Designing a minibinder for a Ktedonobacter response regulator receiver protein

The starting design is a 64-residue minibinder that rests its second and fourth helices against a response regulator receiver protein from Ktedonobacter. Every structure here, and every gain, loss or tie in binding, is computed rather than measured.

Target sequence: MPNVYGPEDLTKQSRKTILVVEDDIHVGYFLAQALKEEVSYKVIFATDGLQALRMIRTVLPDLILLDYHLPHMDGFELIDHLRASTESEHIPVILISGNLPERLPKRKNVMYLKKPFELDALLQHVTDLLERSTPA

Starting design: MSPREILRAALEGNSPASEFKAYRVLSRDATPGAIEEMKEYAEELSKKDERQARFVRALIKLLQ

Computed backbone of the complex, before any changes:
């Protein structure tokens, strides 16, 4: 895996961390590279929902970019797990799917992004959500 | 340019920038025919260079 952490930047007070959850490592790498190189965020990567939950226990990301289709646990199941814990219940999620249900369940702080998506729109959504979650 | 030509250019550029450029073009016109052409190209690549085939398949997954 490439280094998903960008260089240390002491001139920036704190760098936001994005968790990408995607079972295809090449898709994950593409997304991580875009986030790292075009918008300069720290990126950590998980290939399934259980790995994501384990990582969140040690590193709380500021945003989760999540593919709907994951092995063993779909994106909604993962979101429901996140919302069940006070430590992670507020983390914004962008859920990416090629096939969104006709009725989208209302979930707190979840943005849906339908495939195919404009790369610049994804990057803008990430930036907008991270600005809202910035500490005072 | 056809989906195959766009993908070939990205593979020749062999950089994140060339890959992002290819995605930006392909995502704007991801018709079923374009997707099928990409799948055919990935299958051709898999006979000689599985790494390149996996790149093309990743882009297909991002488009669908």
């Amino acid at each position: 895996m490439p280094n998903v952490y960008g260089p240390e930047d002491l001139t920036k007070q704190s760098r936001k961390t994005i968790l990408v959850v995607e079972d295809d490592i090449h898709v994950g790498y593409f997304l991580a590279q875009a986030l790292k190189e075009e918008v300069s965020y720290k990126v950590i990567f998980a290939t399934d929902g259980l790995q994501a939950l384990r990582m969140i226990r040690t590193v709380l990301p500021d945003l989760i970019l999540l593919d709907y289709h994951l092995p063993h646990m779909d994106g909604f199941e993962l979101i429901d797990h996140l919302r069940a814990s006070t430590e992670s219940e507020h983390i914004p999620v962008i859920l990416i799917s090629g096939n969104l249900p006709e009725r989208l369940p209302k979930r707190k702080n979840v943005m849906y992004l339908k495939k195919p998506f404009e790369l610049d729109a994804l990057l803008q959504h990430v930036t907008d959500l991270l600005e809202r979650s910035t500490p005072a | 340019m056809s989906p195959r030509e766009i993908l070939r250019a990205a593979l020749e550029g062999n950089s994140p920038a060339s890959e992002f450029k290819a995605y930006r073009v392909l995502s704007r016109d991801a018709t079923p025919g374009a997707i099928e052409e990409m799948k055919e190209y990935a299958e051709e690549l898999s006979k000689k260079d599985e790494r390149q085939a996996r790149f093309v398949r990743a882009l297909i997954k991002l488009l669908q």

On binder helix 2, F20 and Y23 cover the target's hydrophobic F30 and L119, while binder R24 forms salt bridges with target E38 and D120. On helix 4, L59 and L62 also meet target F30, and binder K61 pairs with the target's acidic E22 and D23. Each mutant is made from and compared with the working design, meaning the best so far. Swaps always name binder residues.

Assuming F20Y+A58I+Q64E were built, would it beat the starting design at binding?

Prediction: Probably not; it would fall short. Y20 keeps the phenylalanine's packing and adds hydrogen bonds to the target backbone at F30 and A34. Binder I58 reaches target F30, and the backbone of the terminal E64 bonds to target K115. However, binder Y23 stops packing against target F117, and binder R24 loses target E38. Those losses may outweigh the gains.

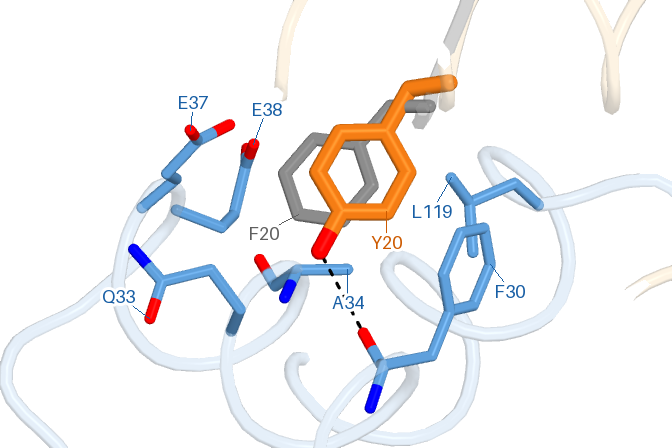
F20Y beside target F30, A34 and L119, with the old side chain gray, the new one orange and target residues blue. Only one of the repeated predictions is pictured each time, with dashes for its possible hydrogen bonds; a bond that most other predictions lack is treated as absent in the text.

Is R24A+K61A+L62A bad news for binding?

Prediction: Yes, binding suffers badly, and no reliable bound arrangement emerges. Alanine cannot supply the salt bridges of R24 and K61, or the bulk that L62 sets against target V27, F30, L31 and F117. Any of these losses could be responsible.

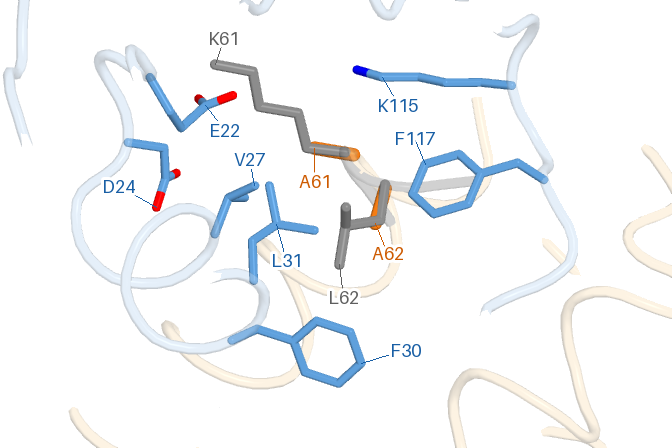
L62A and K61A, overlaid on the earlier design's pose, near target E22, V27, F30 and F117.

Would you expect F20M+A30V+A58L to help the binder engage the target?

Prediction: No, it should hinder engagement. M20 keeps the ring's partners and adds target E37, while V30, in a binder loop, still touches target P116. Binder L58 trades target V27 for F30, and binder L62 loses target F117. The larger residue at 58 may disturb how helix 4 sits, though its effect is not isolated.

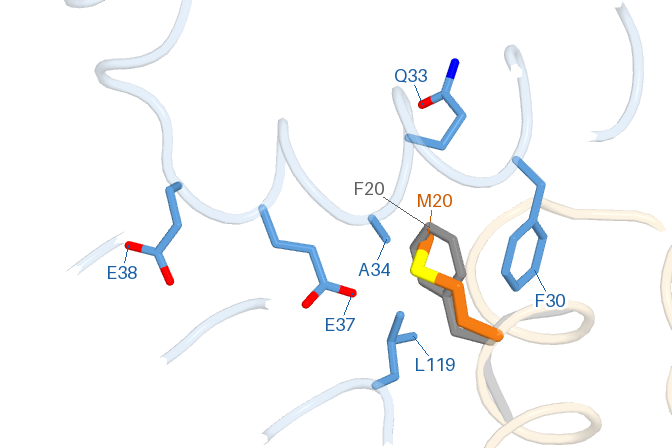
F20M among target F30, Q33, A34, E37 and L119.

Is P16H+A58I+L63E predicted to strengthen or weaken binding?

Prediction: It should weaken binding greatly. Originally, binder P16 leans on target E37, binder A58 sits against target H26 and V27, and binder L63 only grazes target K115 and P116. The mutant cannot be placed with confidence, so contacts do not settle the cause. One possibility is that a charge at 63 unsettles the binder's own fold.

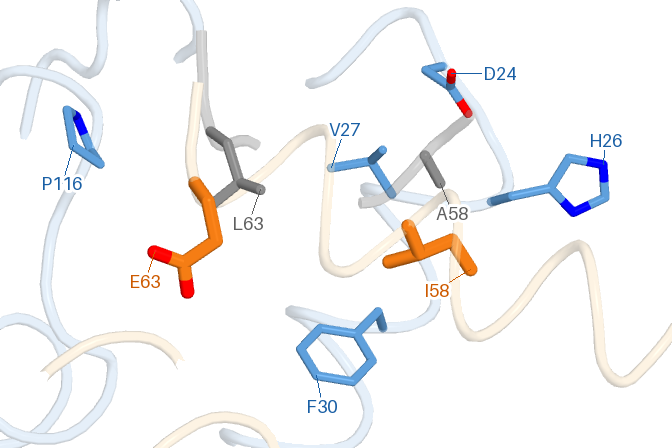
A58I and L63E with target H26, V27, F30 and P116.

Does K61Q+L62F bind less well than the working design?

Prediction: Yes, far less well, and its position on the target becomes uncertain. Glutamine lacks the charge that pairs with target E22 and D23, and a rigid phenylalanine may fit poorly where leucine nestles among target V27, F30, L31 and F117.

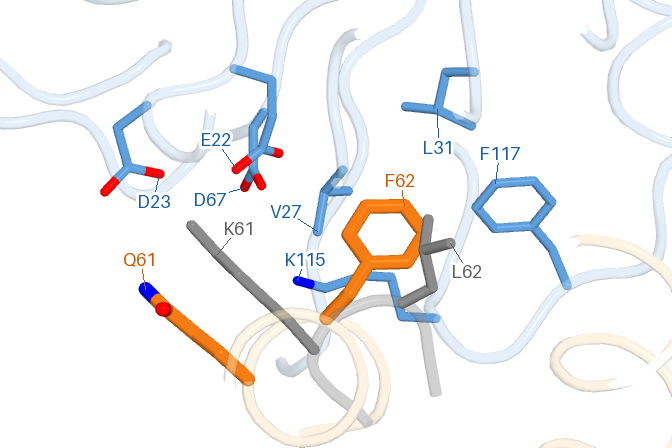
L62F and K61Q near target E22, D23, V27, L31 and F117.

If E19Y+S27V were built, would it outdo the working design?

Prediction: Most likely, yes. Both original helix 2 residues merely brush the target. Now Y19 lies against target F30, binder V27 rests on target P116, and binder R28 gains a salt bridge to target E118. Covering nonpolar surface with more hydrophobic side chains plausibly helps, even though binder Y23 loses its packing against target F117. Both swaps enter the working design.

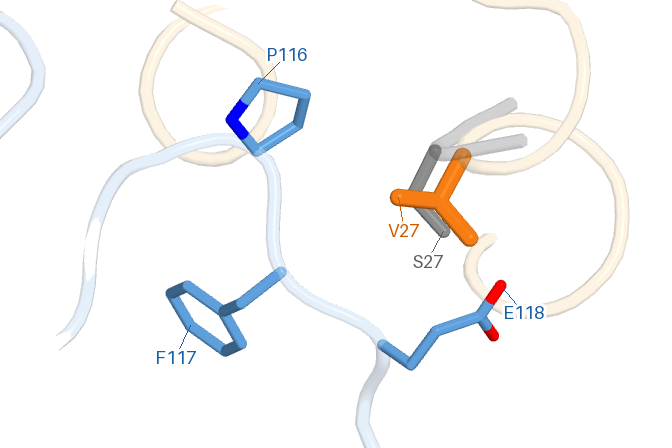
S27V beside target P116, F117 and E118.

Frankly, is Y19H+F20V+V27L bad news for binding?

Prediction: No, it is roughly neutral. H19 hardly reaches target F30, and V20 meets only target A34 and E37, giving up the ring's broad coverage. Binder L27 keeps target P116 and extends to E118, which may compensate, but the contacts do not fully explain the tie. The working design stays as it is.

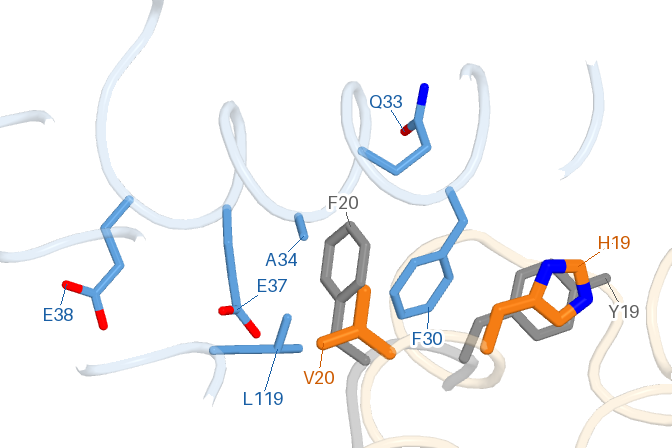
F20V and Y19H with target F30, A34, E37 and L119.

Would you expect F20V+V27A to improve engagement?

Prediction: No, engagement should decline. V20 retains only target F30 and A34, and A27 scarcely reaches target P116. Binder R28 also loses its bridge to target E118. Since F20V is tolerated in the previous mutant, shrinking position 27 is a reasonable suspect.

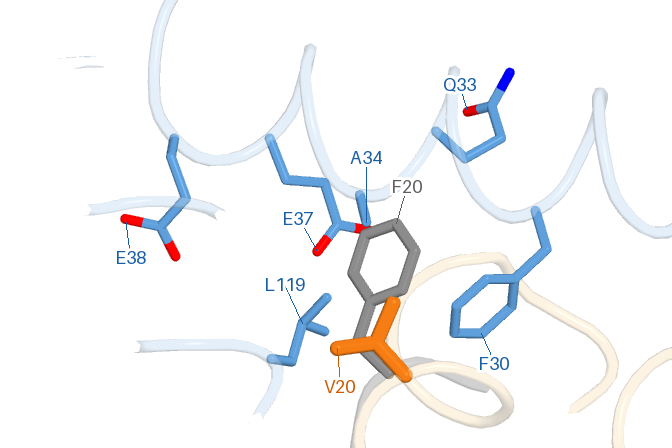
F20V near target F30, Q33, A34 and L119.

Is R54N predicted to strengthen or weaken binding?

Prediction: It should strengthen binding. This helix 4 position touches target H26 both before and after, so the contacts offer no explanation. Perhaps a shorter, uncharged side chain sits more comfortably beside the histidine. As a lone swap, R54N earns the credit and is carried forward.

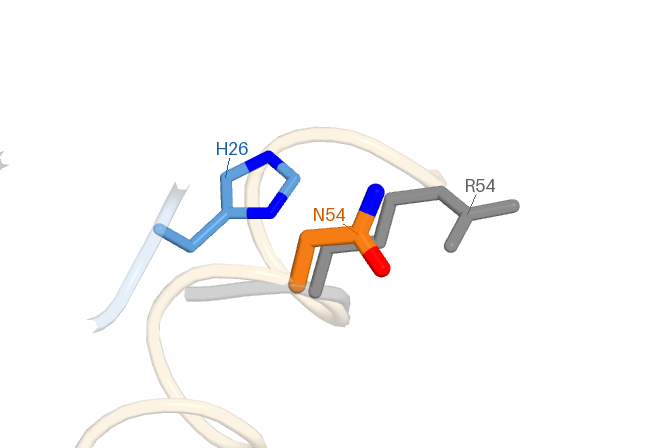
R54N beside target H26.

Does V27R bind less well than the working design?

Prediction: Yes, less well. Where valine simply rests on target P116, arginine spreads across P116, F117 and E118, adding hydrogen bonds to the target backbone and a salt bridge to E118. Farther along helix 2, however, binder P16 loses target E37, and binder F20 and R24 lose target E38. The local gains may come at the expense of how the whole helix sits.

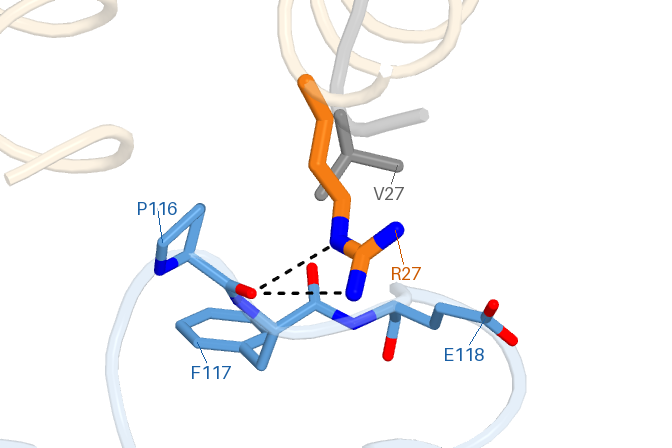
V27R with target P116, F117 and E118.

Assuming F20R+R51P+N54P were built, would it beat the working design?

Prediction: Most likely, yes. R20 still lies against target F30, A34 and L119, and adds salt bridges to E37 and E38. Arginine's hydrocarbon stem and charged tip seem suited to this greasy patch with an acidic rim. Loop position 51 has no lasting target contact before or after, and P54 keeps target H26. Binder P16 and F55 also gain target Y29. The credit cannot be divided, and all three swaps join the working design.

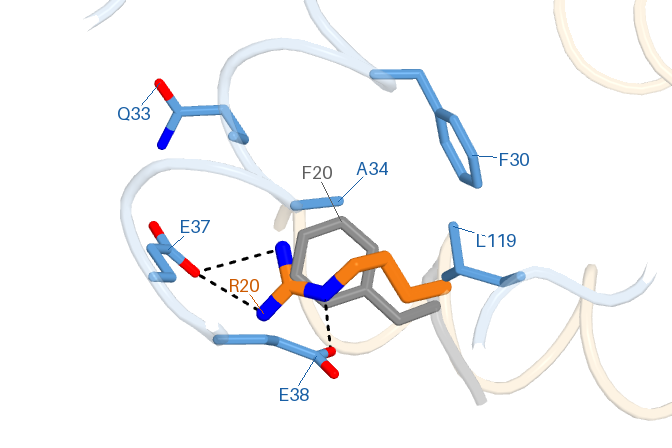
F20R among target F30, A34, E37, E38 and L119.

Does R24L+F55Y+K61L spell trouble for binding?

Prediction: Yes, binding suffers. The leucines preserve the packing, but position 24 gives up its salt bridges to target E38 and D120, and position 61 its bridge to target D24, its current partner. Y55 touches target H26 and Y29 as phenylalanine does. Lost charge pairing is a likely cause, along with binder Y19 and R20 slipping off target F30.

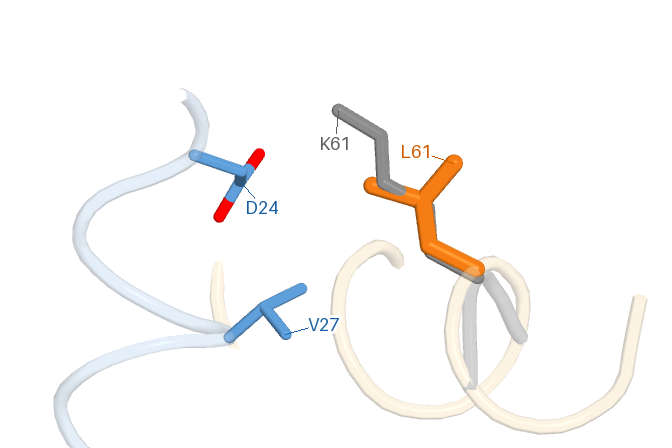
K61L beside target D24 and V27.

Would you expect Y19H+F55Y to help the binder engage?

Prediction: No, engagement seems unaffected. H19 maintains contact with target F30, while Y55 keeps target H26 but loses Y29. Both positions appear to tolerate a different ring. Neither swap is kept.

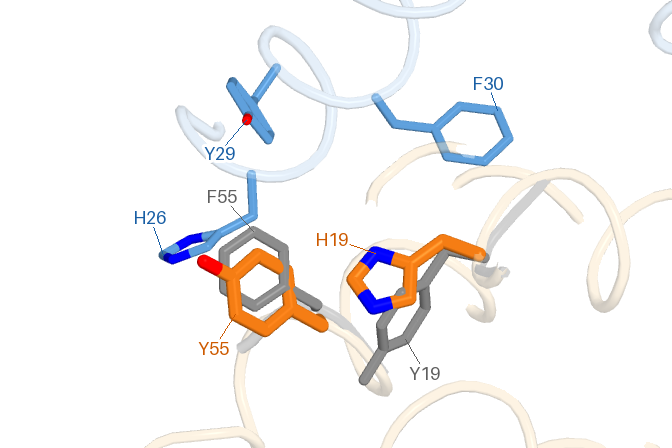
F55Y and Y19H near target H26, Y29 and F30.

Is R24A+L59M+K61M predicted to strengthen or weaken binding?

Prediction: It should weaken binding sharply. A24 lets go of target E38, D120 and L119, and M59 no longer holds target F30. M61 retains lysine's packing and backbone hydrogen bond but cannot form its salt bridge to target D24. Losing packing as well as charge may explain why the drop is larger than with leucines at 24 and 61.

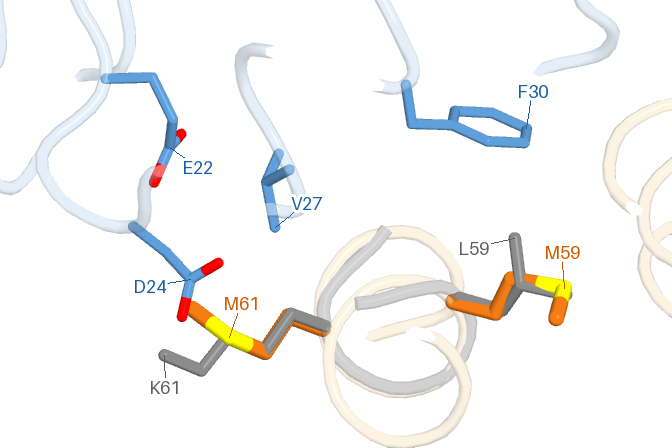
K61M and L59M with target E22, D24, V27 and F30.

Does R20F+V27S+D29G bind less well than the working design?

Prediction: Yes, less well. Phenylalanine at 20 covers much the same patch but forfeits the bridges to target E37 and E38, and serine at 27 only skims target P116. Binder loop position 29 makes no stable contact either way. The result supports the earlier swaps at 20 and 27, although glycine could also loosen the loop.

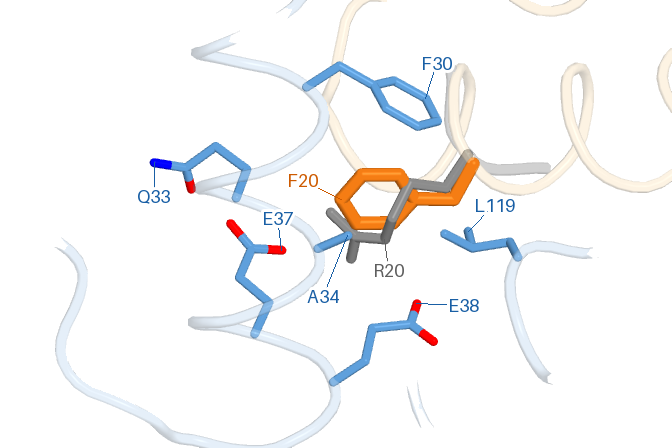
R20F among target F30, A34, E37, E38 and L119.

If P16L+R20K+R24L were built, would it bind better than the working design?

Prediction: Probably not; it would fall short. L16 keeps target Q33 but loses Y29. K20 holds target E37 and L119 while losing F30, A34 and E38, and L24 sheds the bridges to target E38 and D120. Helix 2 thus releases much of the acidic rim, which may account for the decline.

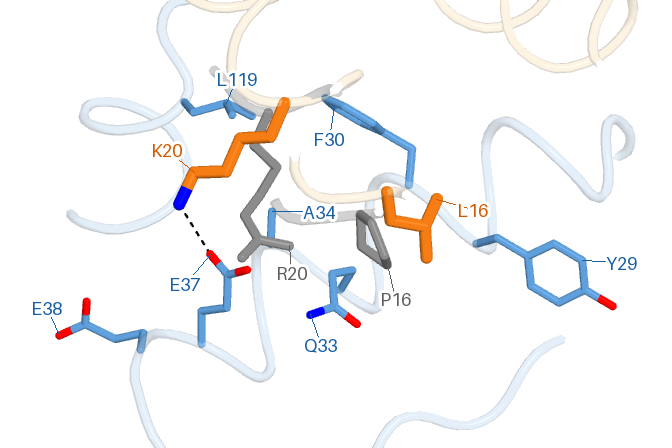
R20K and P16L near target Y29, Q33, E37, E38 and L119.

The best design overall carries E19Y+F20R+S27V+R51P+R54P, with position 54 passing through asparagine on the way. It is predicted to bind far better than the starting design, and its interface is modelled with confidence.

Final design: MSPREILRAALEGNSPASYRKAYRVLVRDATPGAIEEMKEYAEELSKKDEPQAPFVRALIKLLQ

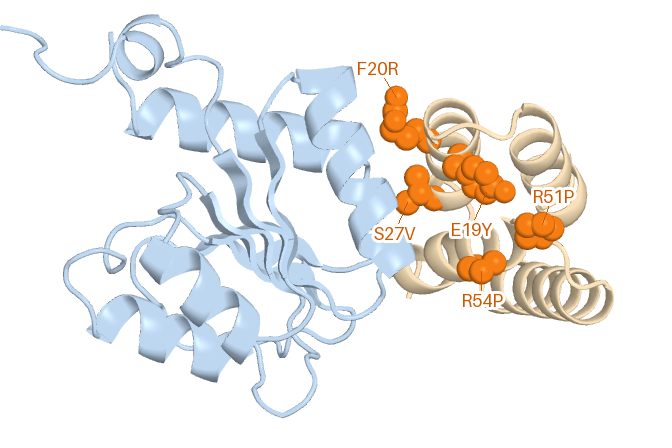
The final complex, with the target pale blue, the binder pale orange and side chains that differ from the start as orange spheres.

The predictions favor a binder that covers the target's hydrophobic patch around V27, F30, F117 and L119 and sets positive charges against the surrounding acids. Binder Y23, L59 and L62 supply the central packing, with Y23 also hydrogen bonding to the backbone of target F117. Arginines at 20 and 24 engage the rim formed by target E37, E38 and D120, and lysine at 61 meets the acids around target D24. At the edges, the favored choices are rings at 19 and 55, valine or perhaps leucine at 27, and a compact, uncharged residue at 54.

The predictions discourage removing the charges at binder positions 24 and 61, enlarging A58, replacing L59 or L62, and putting either a tiny side chain or arginine at 27. Most of these lessons come from combined swaps, so they remain inferences. A swap that adds contacts locally should always be checked for what it costs elsewhere in the interface.